Engineer: This site on a Cytophagales acyl carrier protein mixes charged helical surfaces, small hydrophobic patches and a tail whose backbone needs hydrogen-bond partners. How does an antibody Fv cover the greasy parts without stranding polar groups?

The target is: MIVTNKAIEKEVIRIISRTKEIKPTRLQAEARLSQDFGFDTLDLVDIILELEKNFGITIPDEVPINTVGDFIDYVASNTMRAAC

The starting Fv is: VH: QVQLVESGGGVVQPGRSLRLSCAASGFTSSNDVMHWVRQAPGKGLEWVAVIWNKYGDTSYIESVKGRFTISRDNSKNTLYLQMNSLRVEDTAVYYCALVILGVEKQTSNWGQGTLVTVSS VL: DVVMTQSPLSLAVTLGQPASISCRSTQSLLDKFGNTYVNWFQQRPGQSPRRLIYKVSILDSGVPDRFSGSESGTDFTLKISRVEAEDVGLYYCMQASELPYTFGQGTKVEIK

This is the structural model for those sequences.
């Protein structure tokens, strides 16, 4: 079982907050990107590019990212499962 | 050209301690992961421990928890494995492995290993 | 712990012929994003392991394209399209989907 790292969670939230100018306290894991923040495709691309750069990962277009928690989970999974 | 050099192996009696080192060079990275993997003589590979360098988190196989500690000195770019209360079943070649994350591709590098023999 | 079971444990292949090694997990390794974290390693006689493939099918840099990986459910396969003399050695699968990470038992490949 891969445990979600709190430091990864904090850094993902920090990046989203900086990129889209949203207070970190509004970026709860269950917060919905489209419904709660009105993010369109360009907003998501902006966030994806910053996350890819900061974590050294790839987030393909087909990955279902709907919430802040989905970003956190994806980044944690791809970072923490880079094994041997 | 990434290089990993393990050291610190030797012959010790059960209950004693050893500290393994893995000196890493030839790369710069904002996000890397280092592992210890062991191989008992004539046997297969067994993952032992990991440290996610950027965050400092660690994880271990159950049989070494409380006895082994993985750590990294970022100023020296060196990975350590402190092995306490050694047992005969800890006898193995210990490999250091480095995974460097990247947008396009990951890279994986392994050292040449250092032998630990635990024998009465 | 996830158990990875390799078959065969030993494989004798004629030079230039294909080889196929299977690895089976005791549970699904698919995450909610559709990713599977299974890696393949080669250990030549007297050498350290080298990763060949990560995430089922992505070749590491410098690995010849005669190597390929695939999945079907809980079954994972490493294929060598045309075996060369340098391919002699031990091959391991490993899952990295769940801690602790676990290797298969290994498959010895030799030239007959």
């Amino acid at each position: 079982m891969i445990v979600t790292n709190k430091a990864i969670e904090k850094e993902v939230i920090r990046i989203i907050s900086r990129t889209k100018e949203i207070k970190p306290t509004r970026l709860q894991a269950e917060a919905r990107l489209s419904q709660d923040f009105g993010f369109d495709t360009l907003d998501l691309v902006d966030i994806i590019l910053e996350l890819e750069k900061n974590f050294g990962i790839t987030i393909p277009d087909e990955v279902p990212i709907n919430t802040v928690g989905d970003f956190i989970d994806y980044v944690a999974s791809n970072t923490m499962r880079a094994a041997c | 050209q990434v290089q990993l050099v393990e050291s610190g192996g030797g012959v010790v009696q059960p209950g004693r301690s050893l500290r393994l080192s893995c000196a890493a060079s030839g790369f710069t990275s904002s996000n890397d992961v280092m592992h210890w993997v062991r191989q008992a003589p004539g046997k297969g590979l067994e993952w032992v421990a990991v440290i996610w360098n950027k965050y400092g988190d660690t994880s271990y196989i159950e049989s070494v928890k409380g006895r082994f500690t993985i750590s990294r000195d970022n100023s020296k770019n060196t990975l350590y494995l402190q092995m306490n209360s050694l047992r005969v079943e800890d006898t193995a070649v210990y490999y250091c492995a480095l995974v460097i994350l990247g947008v396009e591709k990951q890279t994986s590098n392994w050292g040449q290993g250092t032998l630990v023999t635990v024998s009465s | 712990d996830v158990v990875m079971t390799q078959s065969p444990l030993s494989l004798a292949v004629t030079l230039g012929q294909p080889a196929s090694i299977s690895c089976r997990s005791t549970q699904s390794l698919l995450d909610k994003f559709g990713n599977t974290y299974v890696n393949w390693f080669q250990q030549r006689p007297g050498q350290s392991p080298r990763r060949l493939i990560y995430k089922v099918s992505i070749l590491d840099s410098g690995v010849p394209d005669r190597f390929s990986g695939s999945e079907s459910g809980t079954d994972f396969t490493l294929k060598i399209s045309r075996v060369e003399a340098e391919d002699v050695g031990l091959y391991y699968c490993m899952q990295a989907s769940e801690l602790p990470y676990t290797f298969g038992q290994g498959t010895k490949v030799e030239i007959k």

Analyst: Every structure and verdict here comes from computed predictions, with no affinity measured. Numbering is sequential along each chain; binder residues carry VH or VL, and all others are the target's. The target's tail, A82 to C84, lodges between VH and VL, while CDR-L1 lies along the preceding helix.

Engineer: What's the binding verdict on VH V103→A with VH S108→T?

Analyst: Unfavorable: much weaker predicted binding. In CDR-H3, VH V103 rests against E52 and hydrogen-bonds through its backbone to T58, while VH S108 bonds to the C84 backbone. Their replacements only graze the target, and backbone bonds at G56 and from VH W110 to C84 also disappear. Neither substitution can be blamed alone.

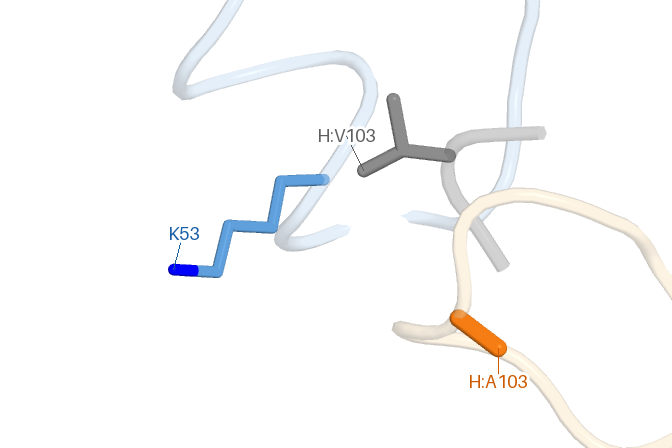
VH V103→A near target K53, with the old binder laid onto the new pose, the old side chain gray, the new orange and the target blue. Throughout, dashed lines are the polar contacts of just the one model drawn; some don't hold up in repeat predictions, and the text doesn't count them.

Engineer: Do VH D57→A, VL A96→G and VL L99→D strengthen or weaken the complex?

Analyst: They weaken it greatly in the model. VH A57, in CDR-H2, trades a hydrogen bond to N5 for contact with V3. In CDR-L3, VL G96 stays marginal and VL D99 puts a charge against hydrophobic I2, plausibly one cost among several.

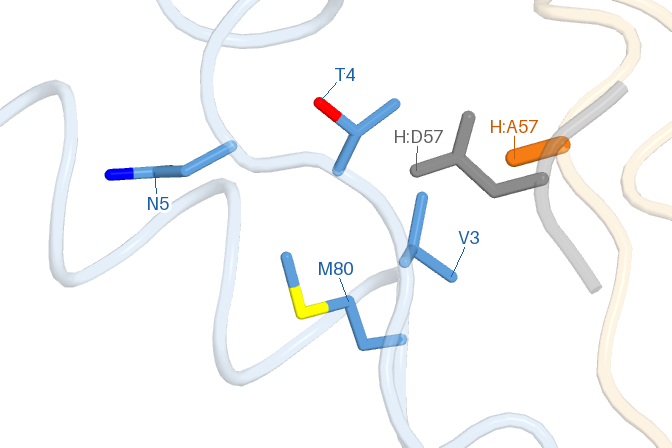
VH D57→A with target V3, T4, N5 and M80.

Engineer: Do VH V99→L and VH L101→F strengthen the binder's hold?

Analyst: No, predicted binding gets far weaker. The original CDR-H3 residues fit against G56, T79 and the tail. Larger side chains may crowd that space, but the variant has no reliable placement to confirm it.

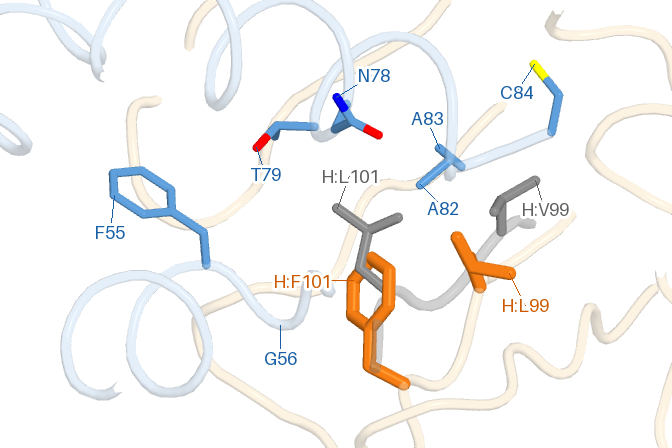
VH V99→L and VH L101→F with target G56, T79 and A82 to C84.

Engineer: What's the verdict on VL F33→T?

Analyst: Unfavorable: weaker predicted binding. This CDR-L1 ring spans V63, P64, D70, D73 and Y74, whereas threonine reaches only D73 and Y74. The patch seems to need a broad hydrophobic cover.

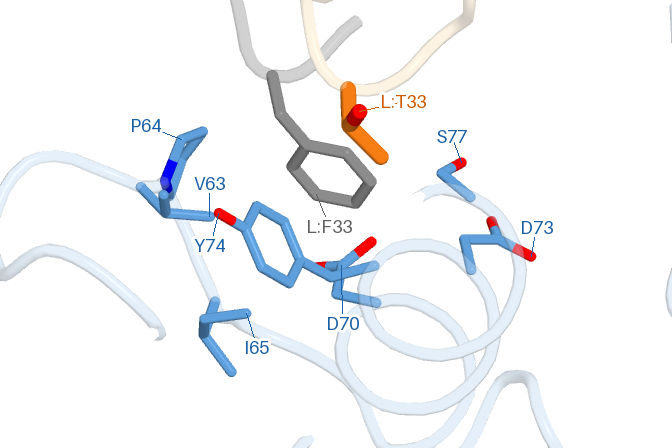
VL F33→T with target V63, P64, D70, D73 and Y74.

Engineer: Does VL L99→R strengthen or weaken the complex?

Analyst: It is predicted to weaken it. Leucine nestles against I2; arginine abandons that contact and merely brushes M80. Losing a nonpolar pairing probably outweighs the extra packing gained by VH W52.

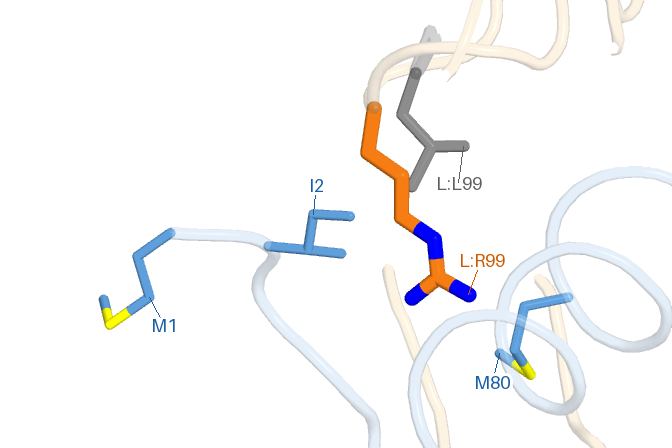
VL L99→R with target M1, I2 and M80.

Engineer: Does VL L99→W strengthen the hold?

Analyst: No, modelled binding gets weaker. Tryptophan also leaves I2, only skimming V3. Hydrophobicity alone appears insufficient, so leucine's size and shape probably matter.

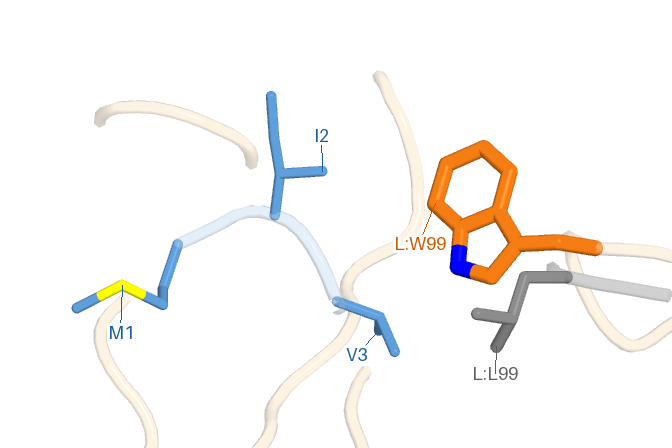
VL L99→W with target M1, I2 and V3.

Engineer: What's the verdict on VH V103→P with VL Y37→F?

Analyst: Favorable: stronger predicted binding, and this replaces the starting design as the reference. VH P103 preserves the E52 contact and its backbone bond to T58. In CDR-L1, VL F37 gives up hydrogen bonds to S77 and N78 but lies against N78 and R81. Proline may stiffen its loop, or the ring may settle better without a hydroxyl; this round cannot separate them.

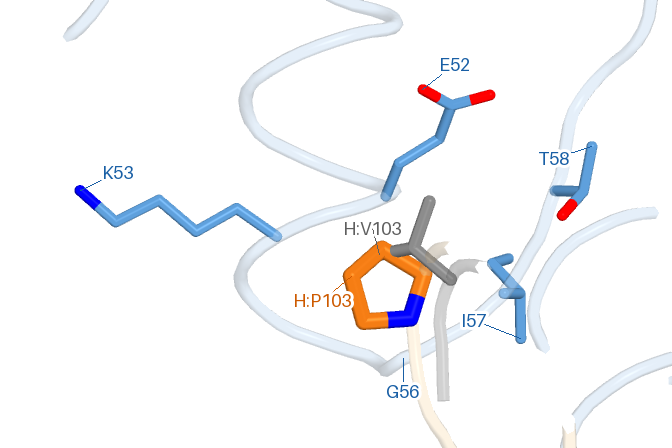
VH V103→P with target E52, G56 and T58.

Engineer: Do VL N35→I, VL A96→G and VL Y101→P strengthen or weaken the complex?

Analyst: They weaken it, by prediction. VL I35 gains packing against Y74, and VL G96 remains peripheral. VL P101, in CDR-L3, loses tyrosine's contact with A83 and its bond to the M80 backbone. VH contacts with the tail also thin out, which may contribute.

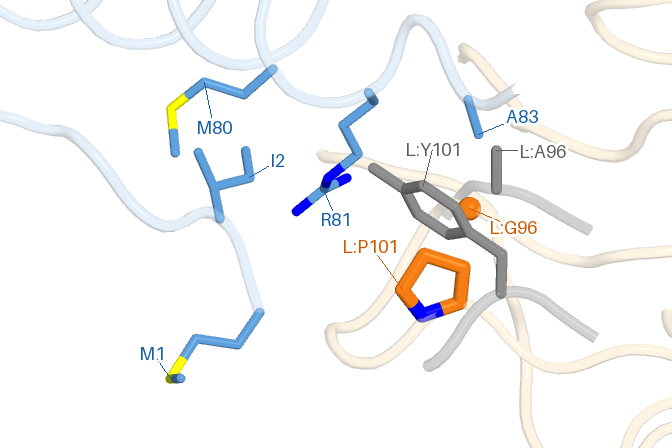
VL Y101→P and VL A96→G with target M80, R81 and A83.

Engineer: Does VH D57→R strengthen the hold?

Analyst: No, predicted binding stays roughly where it was, so the reference stands. The N5 hydrogen bond gives way to glancing contacts with V3, N5 and M80. Neither that bond nor the negative charge appears essential.

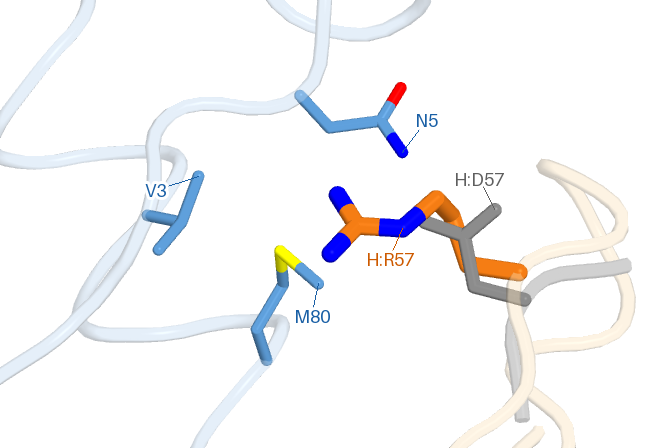
VH D57→R with target V3, N5 and M80.

Engineer: What's the verdict on VL Y101→F?

Analyst: Favorable: stronger computed binding, and it joins the reference. The ring loses its bond to M80, keeps A83 and adds I2, suggesting that this corner suits a nonpolar group. Elsewhere, VH H35 regains a bond to the A82 backbone, and VL D31 a salt bridge with R81.

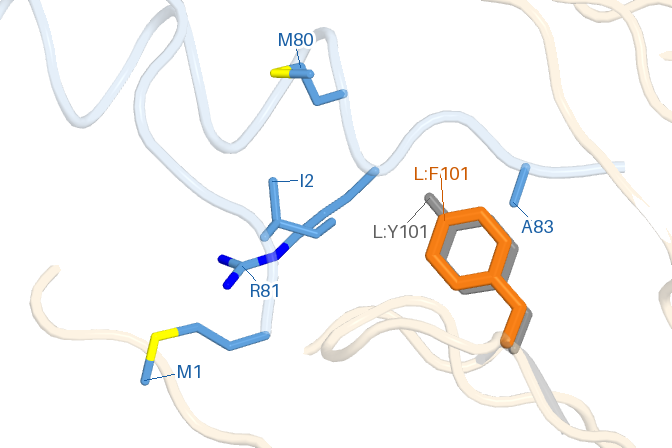
VL Y101→F with target I2, M80 and A83.

Engineer: Do VL N35→Q, VL T36→S and VL E98→Q strengthen or weaken the complex?

Analyst: They strengthen it in the model, and all are carried forward. In CDR-L1, the longer VL Q35 hydrogen-bonds to Y74 and N78, which asparagine scarcely reaches. VL Q98 in CDR-L3 settles more closely on M1, while VL position 36 makes no lasting contact either way. The added reach is a plausible cause, though not isolated.

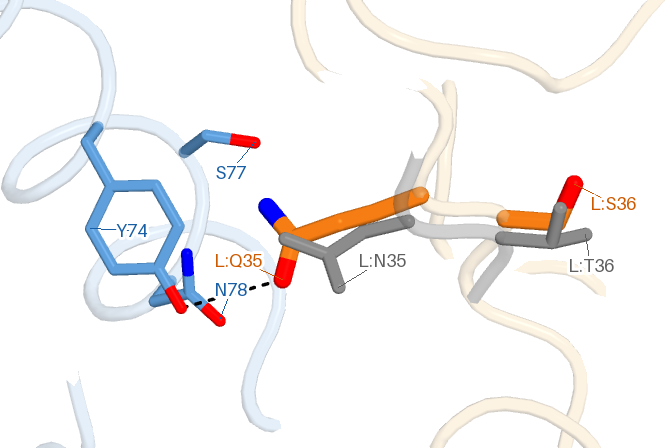
VL N35→Q and VL T36→S with target Y74, S77 and N78.

Engineer: Do VH N31→L and VH P103→V strengthen the hold?

Analyst: No, expected binding stays about level, and neither is kept. VH L31 in CDR-H1 exchanges a bond to the F55 backbone for packing against that residue, perhaps an even trade. VH V103 retains E52 and T58.

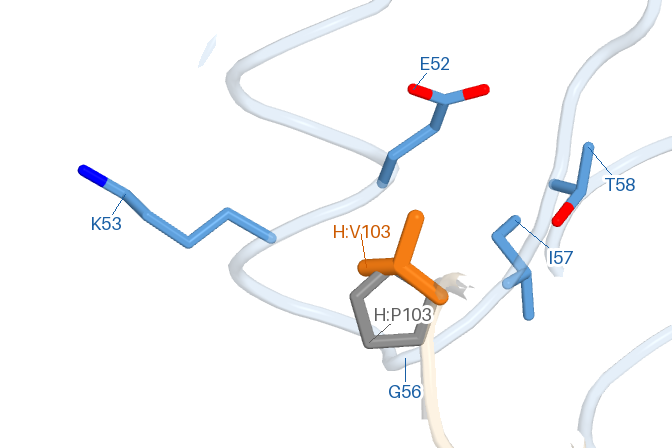
VH P103→V with target E52, G56 and T58.

Engineer: What's the verdict on VH P103→H, VL Q35→E and VL F101→S?

Analyst: Indifferent: no real predicted change, so the reference stays. VH H103 keeps E52 and T58, and VL E35 keeps the bonds to Y74 and N78. VL S101 loses I2 and A83, and the contacts don't explain why that carries no net cost.

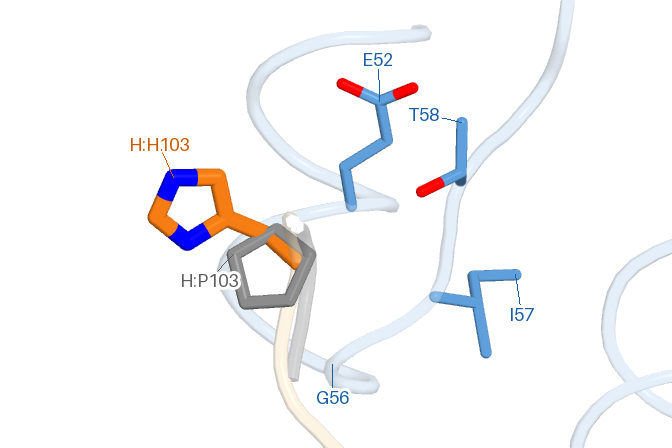
VH P103→H with target E52, G56, I57 and T58.

Engineer: Does VH P103→V alone strengthen or weaken the complex?

Analyst: It does neither in the prediction, and proline stays. Valine drops G56 but keeps E52 and the backbone bond to T58. That points toward VL Y37→F as the source of the earlier paired gain, although the surrounding sequence now differs.

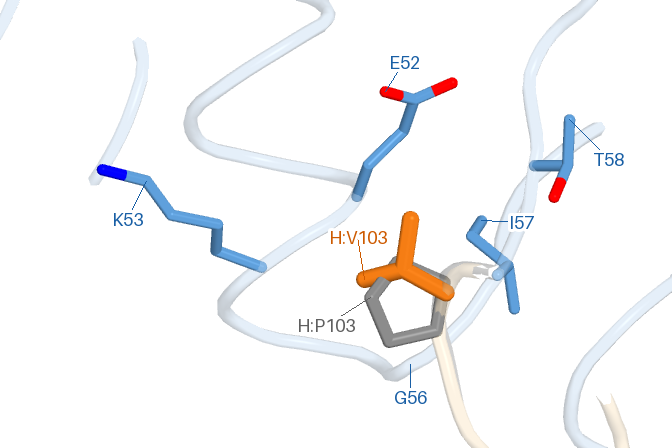
VH P103→V with target E52, K53, G56 and T58.

Engineer: Do VL D31→P and VL F33→V strengthen the hold?

Analyst: No, predicted binding gets much weaker. VL P31 loses both the S77 hydrogen bond and the R81 salt bridge, and VL V33 covers only V63 and P64. VL Q35 also lets go of Y74, suggesting that CDR-L1 loosens from the helix.

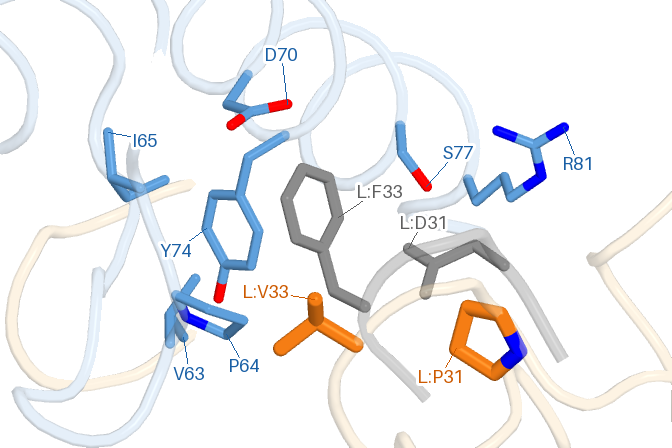
VL D31→P and VL F33→V with target V63, P64, Y74, S77 and R81.

Engineer: Which design is best overall?

Analyst: The one carrying VH V103→P with VL N35→Q, VL T36→S, VL Y37→F, VL E98→Q and VL Y101→F. It is predicted to bind far better than the start, with a confidently modelled interface.

Its sequence is: VH: QVQLVESGGGVVQPGRSLRLSCAASGFTSSNDVMHWVRQAPGKGLEWVAVIWNKYGDTSYIESVKGRFTISRDNSKNTLYLQMNSLRVEDTAVYYCALVILGPEKQTSNWGQGTLVTVSS VL: DVVMTQSPLSLAVTLGQPASISCRSTQSLLDKFGQSFVNWFQQRPGQSPRRLIYKVSILDSGVPDRFSGSESGTDFTLKISRVEAEDVGLYYCMQASQLPFTFGQGTKVEIK

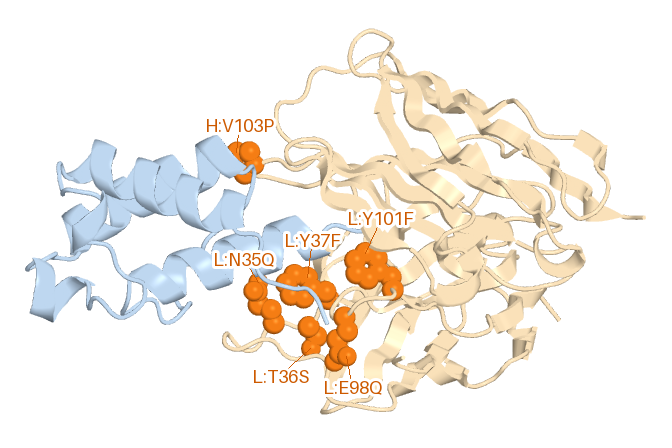
The whole final complex, with the target pale blue, the binder pale orange and side chains that differ from the start as orange spheres.

Engineer: So what does this target want from a binder?

Analyst: The predictions favor a snug pocket for its tail, with aliphatic VH V99 and VH L101 lining it and VH H35, VH S108 and VH W110 bonding to the tail's backbone. Along the helix, they favor a broad aromatic at VL 33 and, judging from combined substitutions, an acid at VL 31, a long polar side chain at VL 35 and phenylalanine at VL 37. Near I2, they favor leucine at VL 99 and phenylalanine over tyrosine at VL 101. VH 103 accepts several residues that preserve the E52 and T58 contacts. They argue against enlarging VH 99 and VH 101 together, shrinking VL 33, or putting charge or bulk at VL 99.